Mutations in a minibinder against the Rv1364c phosphatase domain

The target is the PPM-type phosphatase domain of the multidomain regulatory protein Rv1364c from Mycobacterium tuberculosis.

Target sequence: DIAAEYLVAAEDTAAGGDWFDALALGDRLVLVVGDVVGHGVEAAAVMSQLRTALRMQISAGYTVVEALEAVDRFHKQVPGSKSATMCVGSLDFTSGEFQYCTAGHPPPLLVTADASARYVEPTGAGPLGSGTGFPVRSEVLNIGDAILFYTDGLIERPGRPLEASTAEFADLAASIASGSGGFVLDAPARPIDRLCSDTLELLLRSTGYNDDVTLLAMQR

Starting binder sequence: FRVRVRMSEKQAREYYELLRALFGDVDPEKMVRRGLNGILDSEDEEILRYAERLLRISEEELLRVAREKGISPSKAYRYAKVAMILAMGRESNV

A model of the two together, with the target as the first chain:
């Protein structure tokens, strides 16, 4: 199961540079969240080119590492793509193997079926053009576990220290997963929809947000 | 898969006014109420259908119509991004 939610920033700002993608390849699902430097038309063009390039590589059967390396080589031909960040993860639904890379991007949040939450470890890669390579790490997701990808607009909230905001996201996601938070939206039918929508609502209700926000979630 | 876009009621109304200018068969007030005052849900077939129609409009025509309605190019591109995001659940799984 997959769910996505996108929050548009306050008026008078151009579209942000965040984007996402999801590709189903047999028993594997590949999720991508990226953030391009800048706003507006130029950022949108860079975003479109990077999305297409990565999508082509993954569709051709390349690994997460191979696909990211190819896109990194391509970035020199896409003005404005330097310093773009990405998080790419591949889940094999049969085995539960989740292989991922955090390329200058915040690590995803793992929410277990028994309602605990933790951030996976960063993989050590920098953004596009940084020269770090794209090492990967693995996790095993049990049936019912969810992994949440997001853009920095979710955790970089007005007047809130990053460490506190990051902890709040994890705590709220775990609370929603357990059912103990049961405040806002009993309306969505699927657990992943509730996890995505209610966590965002509760997290942002108290502080608001300054930039576009993307949350992309999958559940085994 | 399900995609939800949240924007202000004012932004949603402007989005649907742009769609009305492009297609003629849109009622912005009805659509804003349908989307719970600014929530656009890809599981609503009418909301998704309008997004998909917008994606077929050329950049040139989009900007021309937006200008006629006093919508800046930046906002026009924002609304095009909203439409793209709404359509991703269906488009991305192929």
């Amino acid at each position: 199961d997959i769910a996505a939610e996108y929050l548009v920033a306050a008026e008078d700002t151009a579209a942000g540079g965040d984007w996402f993608d999801a590709l189903a390849l047999g028993d594997r699902l590949v999720l991508v969240v990226g953030d391009v430097v800048g706003h507006g038309v130029e950022a949108a063009a860079v975003m479109s080119q990077l999305r297409t390039a990565l999508r082509m590589q993954i569709s051709a059967g390349y690994t997460v590492v191979e696909a990211l390396e190819a896109v990194d080589r391509f970035h020199k031909q896409v003005p404005g793509s330097k310093s773009a960040t990405m998080c790419v993860g591949s889940l094999d639904f049969t085995s539960g193997e989740f292989q991922y890379c955090t390329a200058g991007h915040p690590p995803p949040l793992l929410v277990t079926a028994d309602a605990s939450a933790r951030y996976v470890e960063p993989t050590g890669a920098g953004p596009l053009g940084s020269g770090t390579g794209f090492p990967v790490r693995s996790e095993v997701l049990n049936i019912g576990d969810a992994i949440l990808f997001y853009t920095d607009g979710l955790i970089e909230r007005p007047g809130r220290p990053l460490e506190a905001s990051t902890a709040e996201f994890a705590d709220l996601a775990a609370s929603i997963a357990s059912g103990s938070g049961g405040f806002v939206l009993d309306a969505p039918a699927r657990p992943i929809d509730r996890l995505c929508s209610d966590t965002l609502e509760l997290l942002l209700r108290s502080t608001g947000y300054n930039d576009d926000v993307t949350l992309l979630a999958m559940q085994r | 898969f399900r995609v939800r876009v949240r924007m202000s009621e004012k932004q949603a109304r402007e989005y649907y006014e742009l769609l009305r200018a492009l297609f003629g068969d849109v009622d912005p007030e009805k659509m804003v109420r349908r989307g719970l005052n600014g929530i656009l849900d890809s599981e609503d077939e009418e909301i998704l259908r309008y997004a998909e129609r917008l994606l077929r409009i050329s950049e040139e025509e989009l900007l021309r119509v937006a200008r006629e309605k006093g919508i800046s190019p930046s906002k026009a591109y924002r609304y095009a991004k909203v439409a793209m995001i709404l359509a991703m659940g269906r488009e991305s799984n192929v």

Every structure and binding effect described here is predicted by computation, not measured.

1. The binder first receives Phe1→Met/Met88→Gln. Its N-terminal Phe1 rests against target Ile2, Phe20 and Ala22, and Met88, in helix 5, against target Phe20 and Arg51. The pair is predicted to strengthen binding and becomes the baseline. Met1 keeps the same partners, Gln88 hydrogen-bonds to the target Phe20 backbone, and the binder's first strand gains contacts with target Ile2 and Phe20. Either mutation could be responsible.

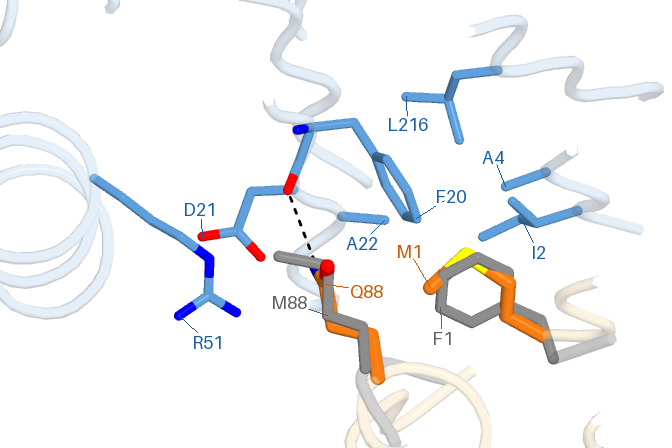
Phe1→Met/Met88→Gln near target Ile2, Phe20 and Arg51, with old side chains gray, new ones orange and target residues blue. Here and below, any dashes link polar atoms that lie close in one sampled model; some don't hold up in repeat predictions, and the text doesn't count them.

2. Asn93→Leu alters a loop residue with no lasting target contact. Predicted binding is essentially unchanged, so the baseline stays. Leu93 reaches target Leu23, Ala24 and Arg55, without evident benefit.

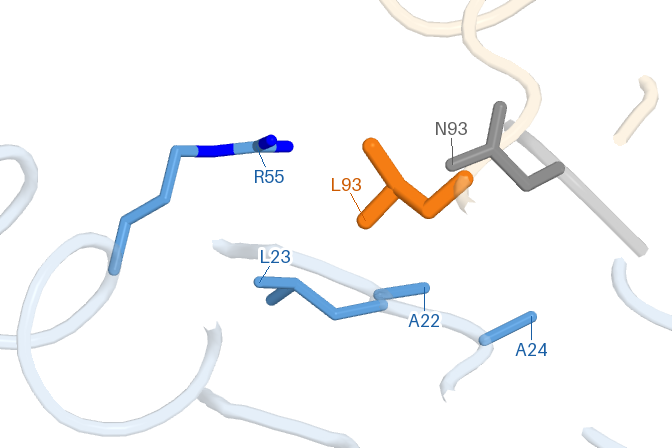
Asn93→Leu beside target Leu23, Ala24 and Arg55.

3. Lys10→Glu/Asn37→Asp places acids at helix 1 and loop positions that do not steadily engage the target. The calculation is indifferent, and neither is kept. Both new side chains also stay free of the target, which probably explains the tolerance.

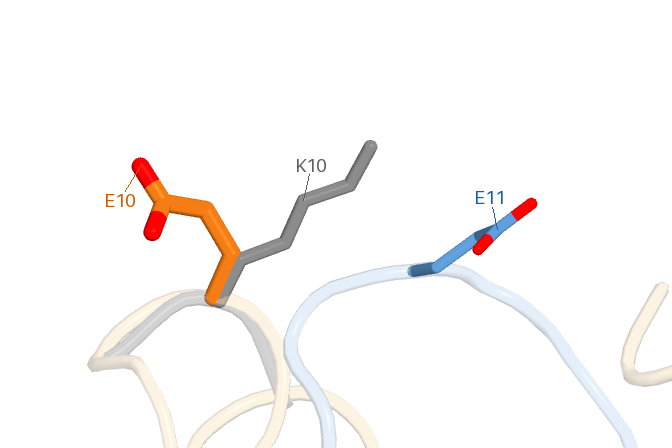
Lys10→Glu with target Glu11.

4. In Met1→Tyr/Arg4→Leu/Arg6→Thr/Tyr77→Met, two strand arginines are replaced: Arg4 hydrogen-bonds to target Ser197, and Arg6 forms salt bridges with target Glu5 and Glu201. Met1 occupies the patch around target Phe20, and Tyr77 touches target Val41. The modelled interaction gets weaker. Backbone pairing at binder positions 4 and 6 survives, but those arginine side-chain bonds disappear. The lost salt bridges are a plausible cause, though not an isolated one.

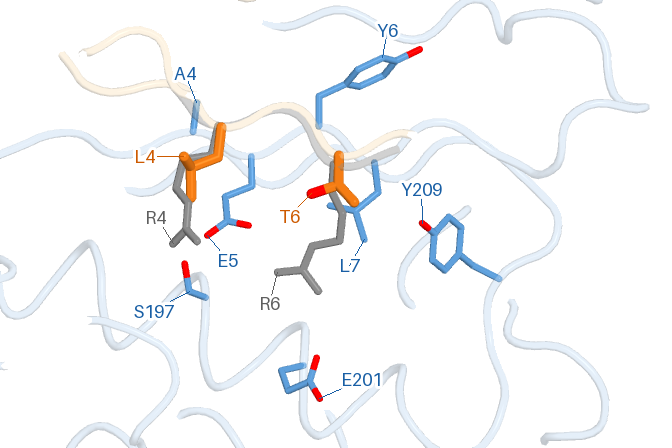
Arg6→Thr/Arg4→Leu near target Glu5, Ser197 and Glu201.

5. Met1→Phe/Lys10→Glu/Arg20→Glu/Asn93→Asp restores the original ring beside target Ile2 and Phe20 and acidifies three positions lacking stable contacts. This variant is disfavored by the calculation. The strand contacts gained in variant 1 vanish, and binder Glu43 lies near target Asp193. A poorer N-terminal fit or charge repulsion may contribute.

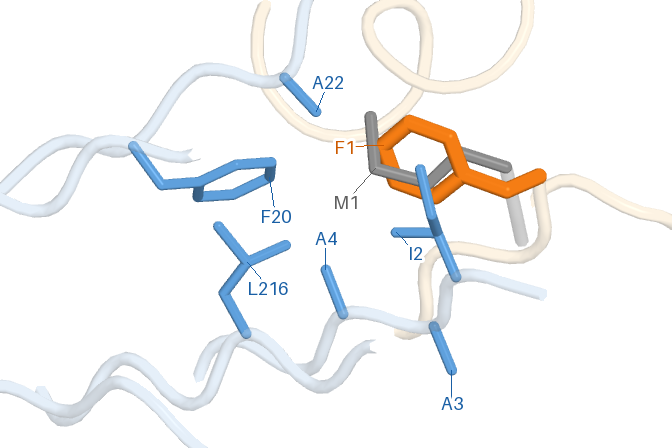
Met1→Phe among target Ile2, Ala3, Phe20 and Ala22.

6. The next variant is Met7→Ile/Lys10→Arg/Ser74→Glu/Glu91→Leu. Met7 contacts target Val8, Lys10 has no regular partner, Ser74 grazes target Ala14, and Glu91 pairs with target Arg51 and Arg55. The score hardly moves, and the set is dropped. Leu91 trades its salt bridges for nonpolar contact with target Ile2, Ala22 and Ala24, while Arg10 pairs with target Asp12 as binder Lys75 lets go. Gains and losses may cancel.

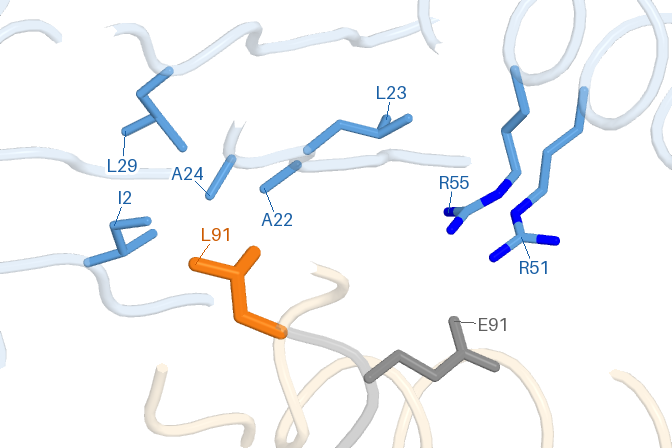
Glu91→Leu with target Ile2, Ala22, Ala24, Arg51 and Arg55.

7. Met1→Tyr/Arg4→His/Ser8→Tyr/Arg78→His revisits positions 1 and 4, enlarges the unengaged Ser8, and replaces a helix 5 arginine touching target Val8, Thr13 and Ala15. The combination is predicted to weaken binding greatly. His78 adds hydrogen bonds to target Tyr6 and Asp212, and Tyr8 meets target Ala10, but the binder strand loses contacts with target Ile2, Phe20 and Glu201. These losses may matter, although they do not clearly explain so large a decline.

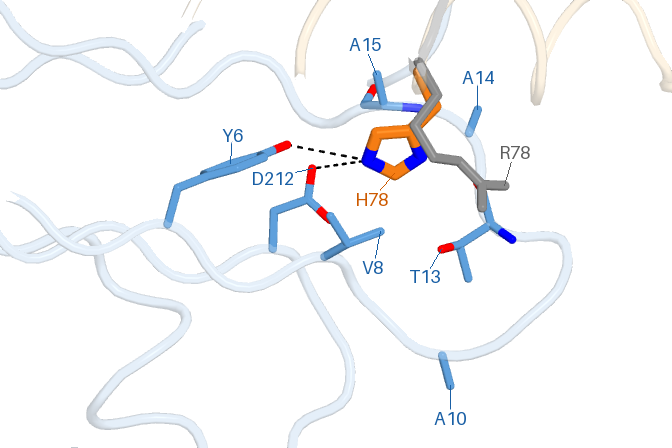
Arg78→His amid target Tyr6, Val8, Thr13, Ala15 and Asp212.

8. Met1→Lys/Arg2→Gln/Arg4→His/Gln11→His changes residues that contact, respectively, the target's Phe20 patch, Asp193, Ser197 and Ala9 backbone. The result is computed to be unfavorable. Lys1 retains only target Ile2, Gln2 cannot keep the salt bridge, and the histidines hydrogen-bond to target Glu5 and Asp12. Lysine probably suits the nonpolar patch poorly, but the other mutations may share the cost.

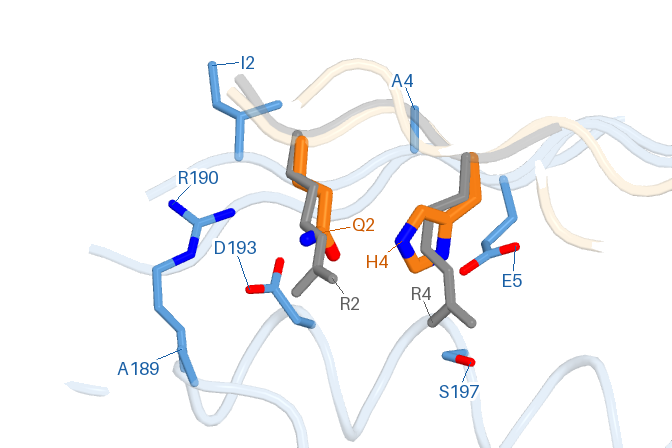
Arg4→His/Arg2→Gln near target Glu5, Asp193 and Ser197.

9. Tyr77→Arg replaces the helix 5 ring lying against target Val41. The modelled interaction is about as strong as before, and the baseline stands. Arg77 touches the same valine, suggesting that its aliphatic stem can substitute for the ring.

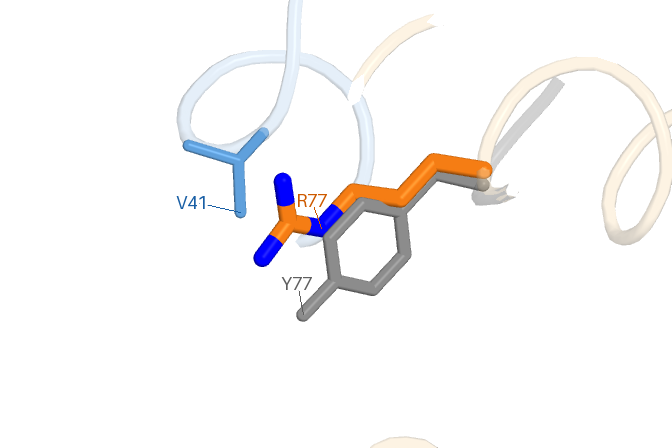
Tyr77→Arg beside target Val41.

10. Arg78→Asn/Lys81→Arg alters neighbors on helix 5. Arg78 lies along the target loop from Val8 to Ala15. Lys81 contacts target Tyr6 and Met47, hydrogen-bonds to the target backbone at Gly16 and Asp18, and forms a salt bridge with that aspartate. The variant is inferior by the score. Asn78 scarcely reaches the loop, while Arg81 leaves target Tyr6 and shifts its salt bridge to target Asp212. The site may fit lysine's compact charged tip better than a broad guanidinium.

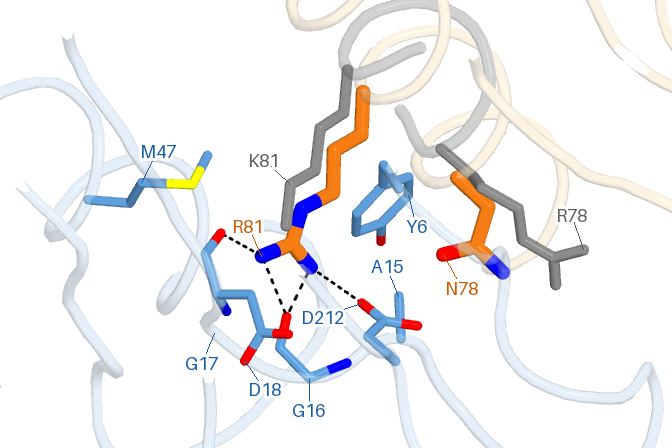
Lys81→Arg/Arg78→Asn with target Tyr6, Ala15, Asp18 and Asp212.

11. In Met7→Leu/Met31→Glu/Ser74→Glu/Tyr77→Arg, Met31 has no stable target partner, while Met7 touches target Val8, Ser74 brushes target Ala14 and Tyr77 meets target Val41. The calculation slightly favors this variant, making it the baseline. Glu74 settles more fully against target Ala14, Leu7 and Arg77 keep the old partners, and binder Val94 reaches target Leu29. No single mutation can be credited.

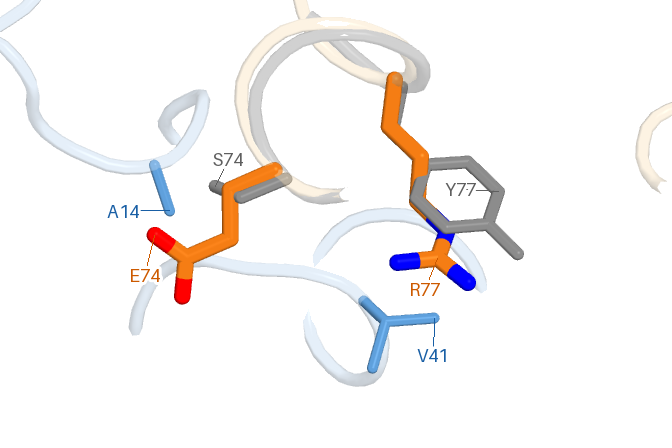
Ser74→Glu/Tyr77→Arg next to target Ala14 and Val41.

12. Gln11→Leu/Val82→Leu replaces a hydrogen-bond donor to the target Ala9 backbone and a valine that skims target Val8. Predicted binding stays level, and the pair is not retained. Leu82 lies against target Tyr6 and Val8, perhaps offsetting the bond that Leu11 cannot make.

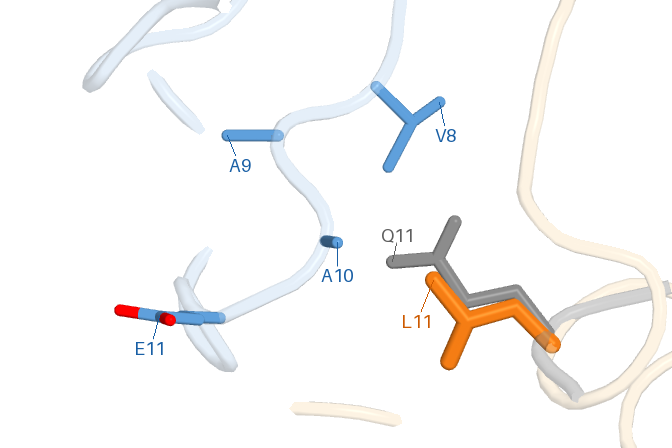
Gln11→Leu alongside target Val8, Ala9 and Ala10.

13. Arg78→Ile removes a side chain that hydrogen-bonds to target Thr13 and contacts target Val8 and Ala15. The mutation is computed to be roughly neutral and is not adopted. Ile78 rests on target Ala14 and Ala15, so nonpolar contact can apparently replace the arginine's polar bonds.

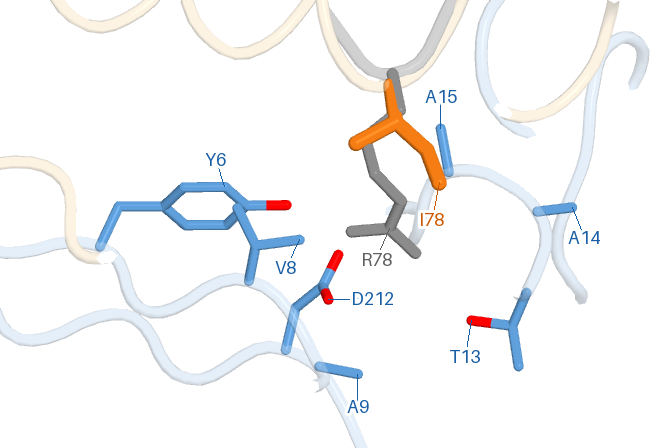
Arg78→Ile near target Val8, Thr13, Ala14 and Ala15.

14. Arg77→Trp/Ile85→Trp/Gln88→Tyr/Asn93→Tyr introduces aromatics where the binder meets target Val41, Tyr6, Phe20, Arg51 and, faintly, Ala24. The calculation shows no real preference, leaving the baseline in place. Trp85 adds target Trp19, and Tyr88 exchanges the bond to the target Phe20 backbone for bonds to target Asp21 and Arg51. The extra bulk seems to be accommodated without reward.

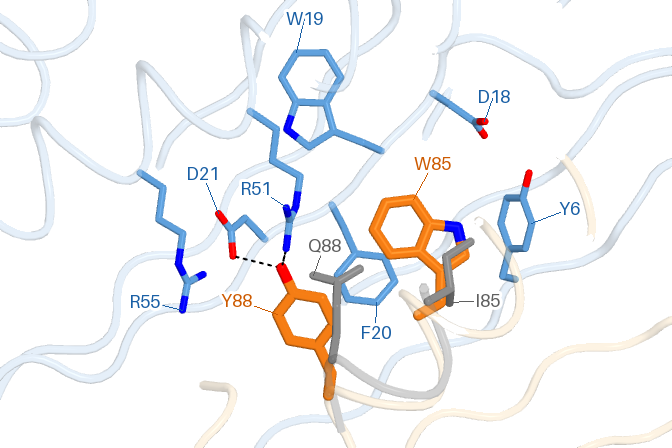
Gln88→Tyr/Ile85→Trp with target Trp19, Phe20, Asp21 and Arg51.

15. Lys81→Tyr changes only the lysine held by target Tyr6, Gly16, Asp18 and Met47. It is predicted to weaken binding. The ring keeps nonpolar contacts and a bond to the target Asp18 backbone, but loses the salt bridge and the hydrogen bonds to target Tyr6 and Gly16. Together with variant 10, this suggests that both charge and shape matter here.

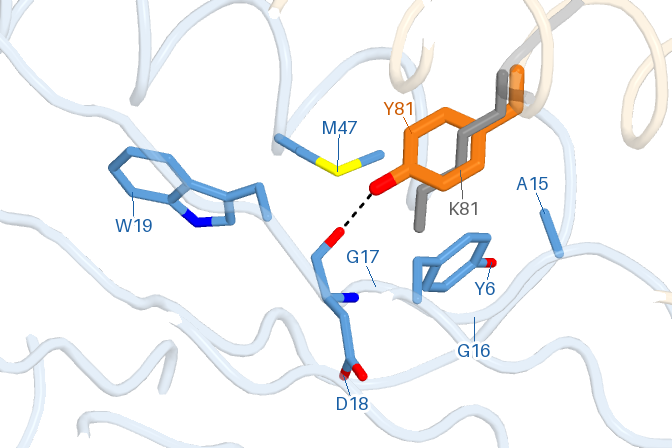
Lys81→Tyr among target Tyr6, Gly16, Asp18 and Met47.

16. Met1→Ser/Lys75→Tyr replaces the methionine covering target Ile2, Phe20 and Ala22 and a helix 5 lysine paired with target Asp12. The modelled interaction gets weaker. Ser1 reaches only target Ile2, and Tyr75 substitutes hydrogen bonds for the salt bridge. Uncovering the nonpolar patch, as in variant 8, may contribute, as may the lost charge pair.

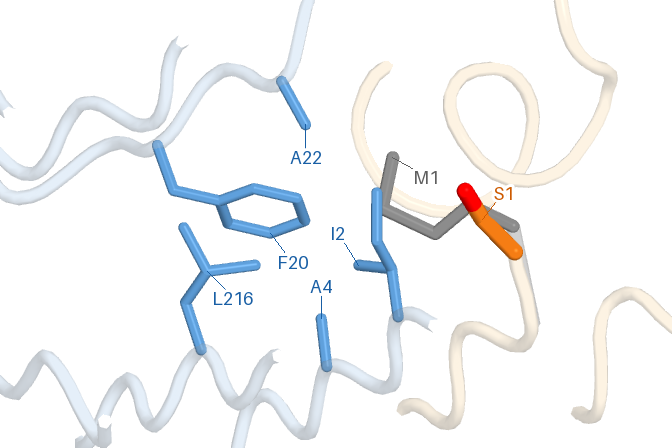
Met1→Ser beside target Ile2, Phe20 and Ala22.

17. Arg4→Leu alters a strand residue that now forms a salt bridge with target Glu5. The variant is slightly superior by the score and becomes the baseline. Leu4 preserves backbone pairing with target Ala4 and Tyr6, still touches target Glu5, and gains target Leu185. This hydrophobic contact probably outweighs the salt bridge, which suggests that the decline in variant 4 arose from its other mutations.

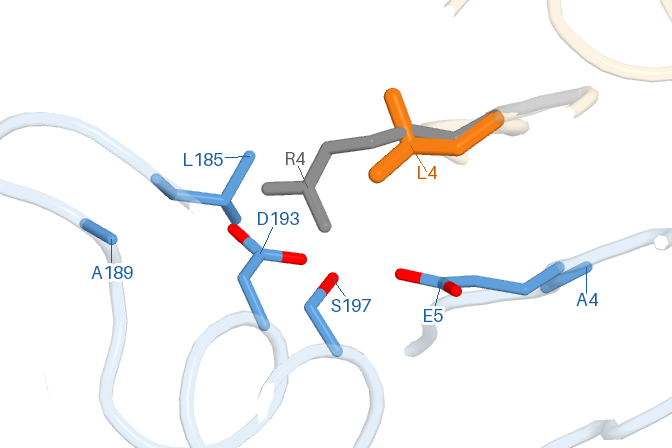
Arg4→Leu near target Ala4, Glu5 and Leu185.

The best design is variant 17, carrying Phe1→Met/Arg4→Leu/Met7→Leu/Met31→Glu/Ser74→Glu/Tyr77→Arg/Met88→Gln. It is far superior to the start by the score, and its interface is predicted with confidence.

Final binder sequence: MRVLVRLSEKQAREYYELLRALFGDVDPEKEVRRGLNGILDSEDEEILRYAERLLRISEEELLRVAREKGISPEKARRYAKVAMILAQGRESNV

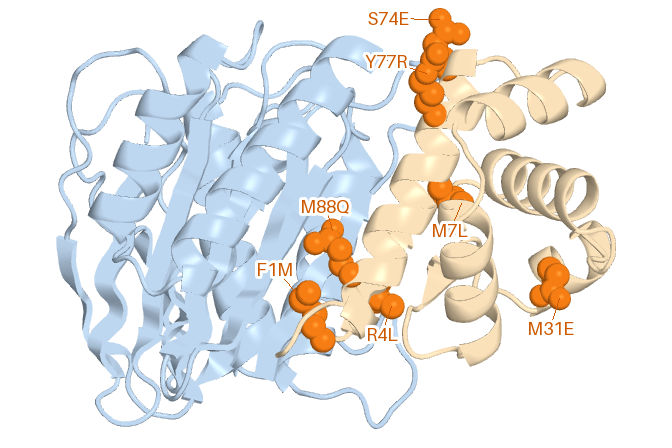
The final complex, with the target pale blue, the binder pale orange and side chains that differ from the start as orange spheres.

The predictions favor a binder whose first strand pairs with the target backbone at Ala4, Tyr6 and Val8. Along this segment they favor Met1 over the target's Phe20 patch and, slightly, a hydrophobic Leu4 against target Leu185. They also support keeping Arg2 facing target Asp193 and Arg6 facing target Glu5 and Glu201. Variants that remove these arginines, or put a charged, small polar or aromatic residue in place of Met1, are disfavored, although each carries other mutations too.

On helix 5, the clearest predicted preference is for Lys81 at target Asp18, where tyrosine and possibly arginine are best avoided. The favored design also sets nonpolar Ile85 against target Tyr6 and Phe20, with Gln88 bonding to the latter's backbone. Binder position 77 accepts tyrosine or arginine, and position 78 arginine or isoleucine, whereas histidine and asparagine at 78 appear only in disfavored combinations. Added bulk or hydrophobic contact toward the binder's C-terminus brings no computed gain in the variants tried.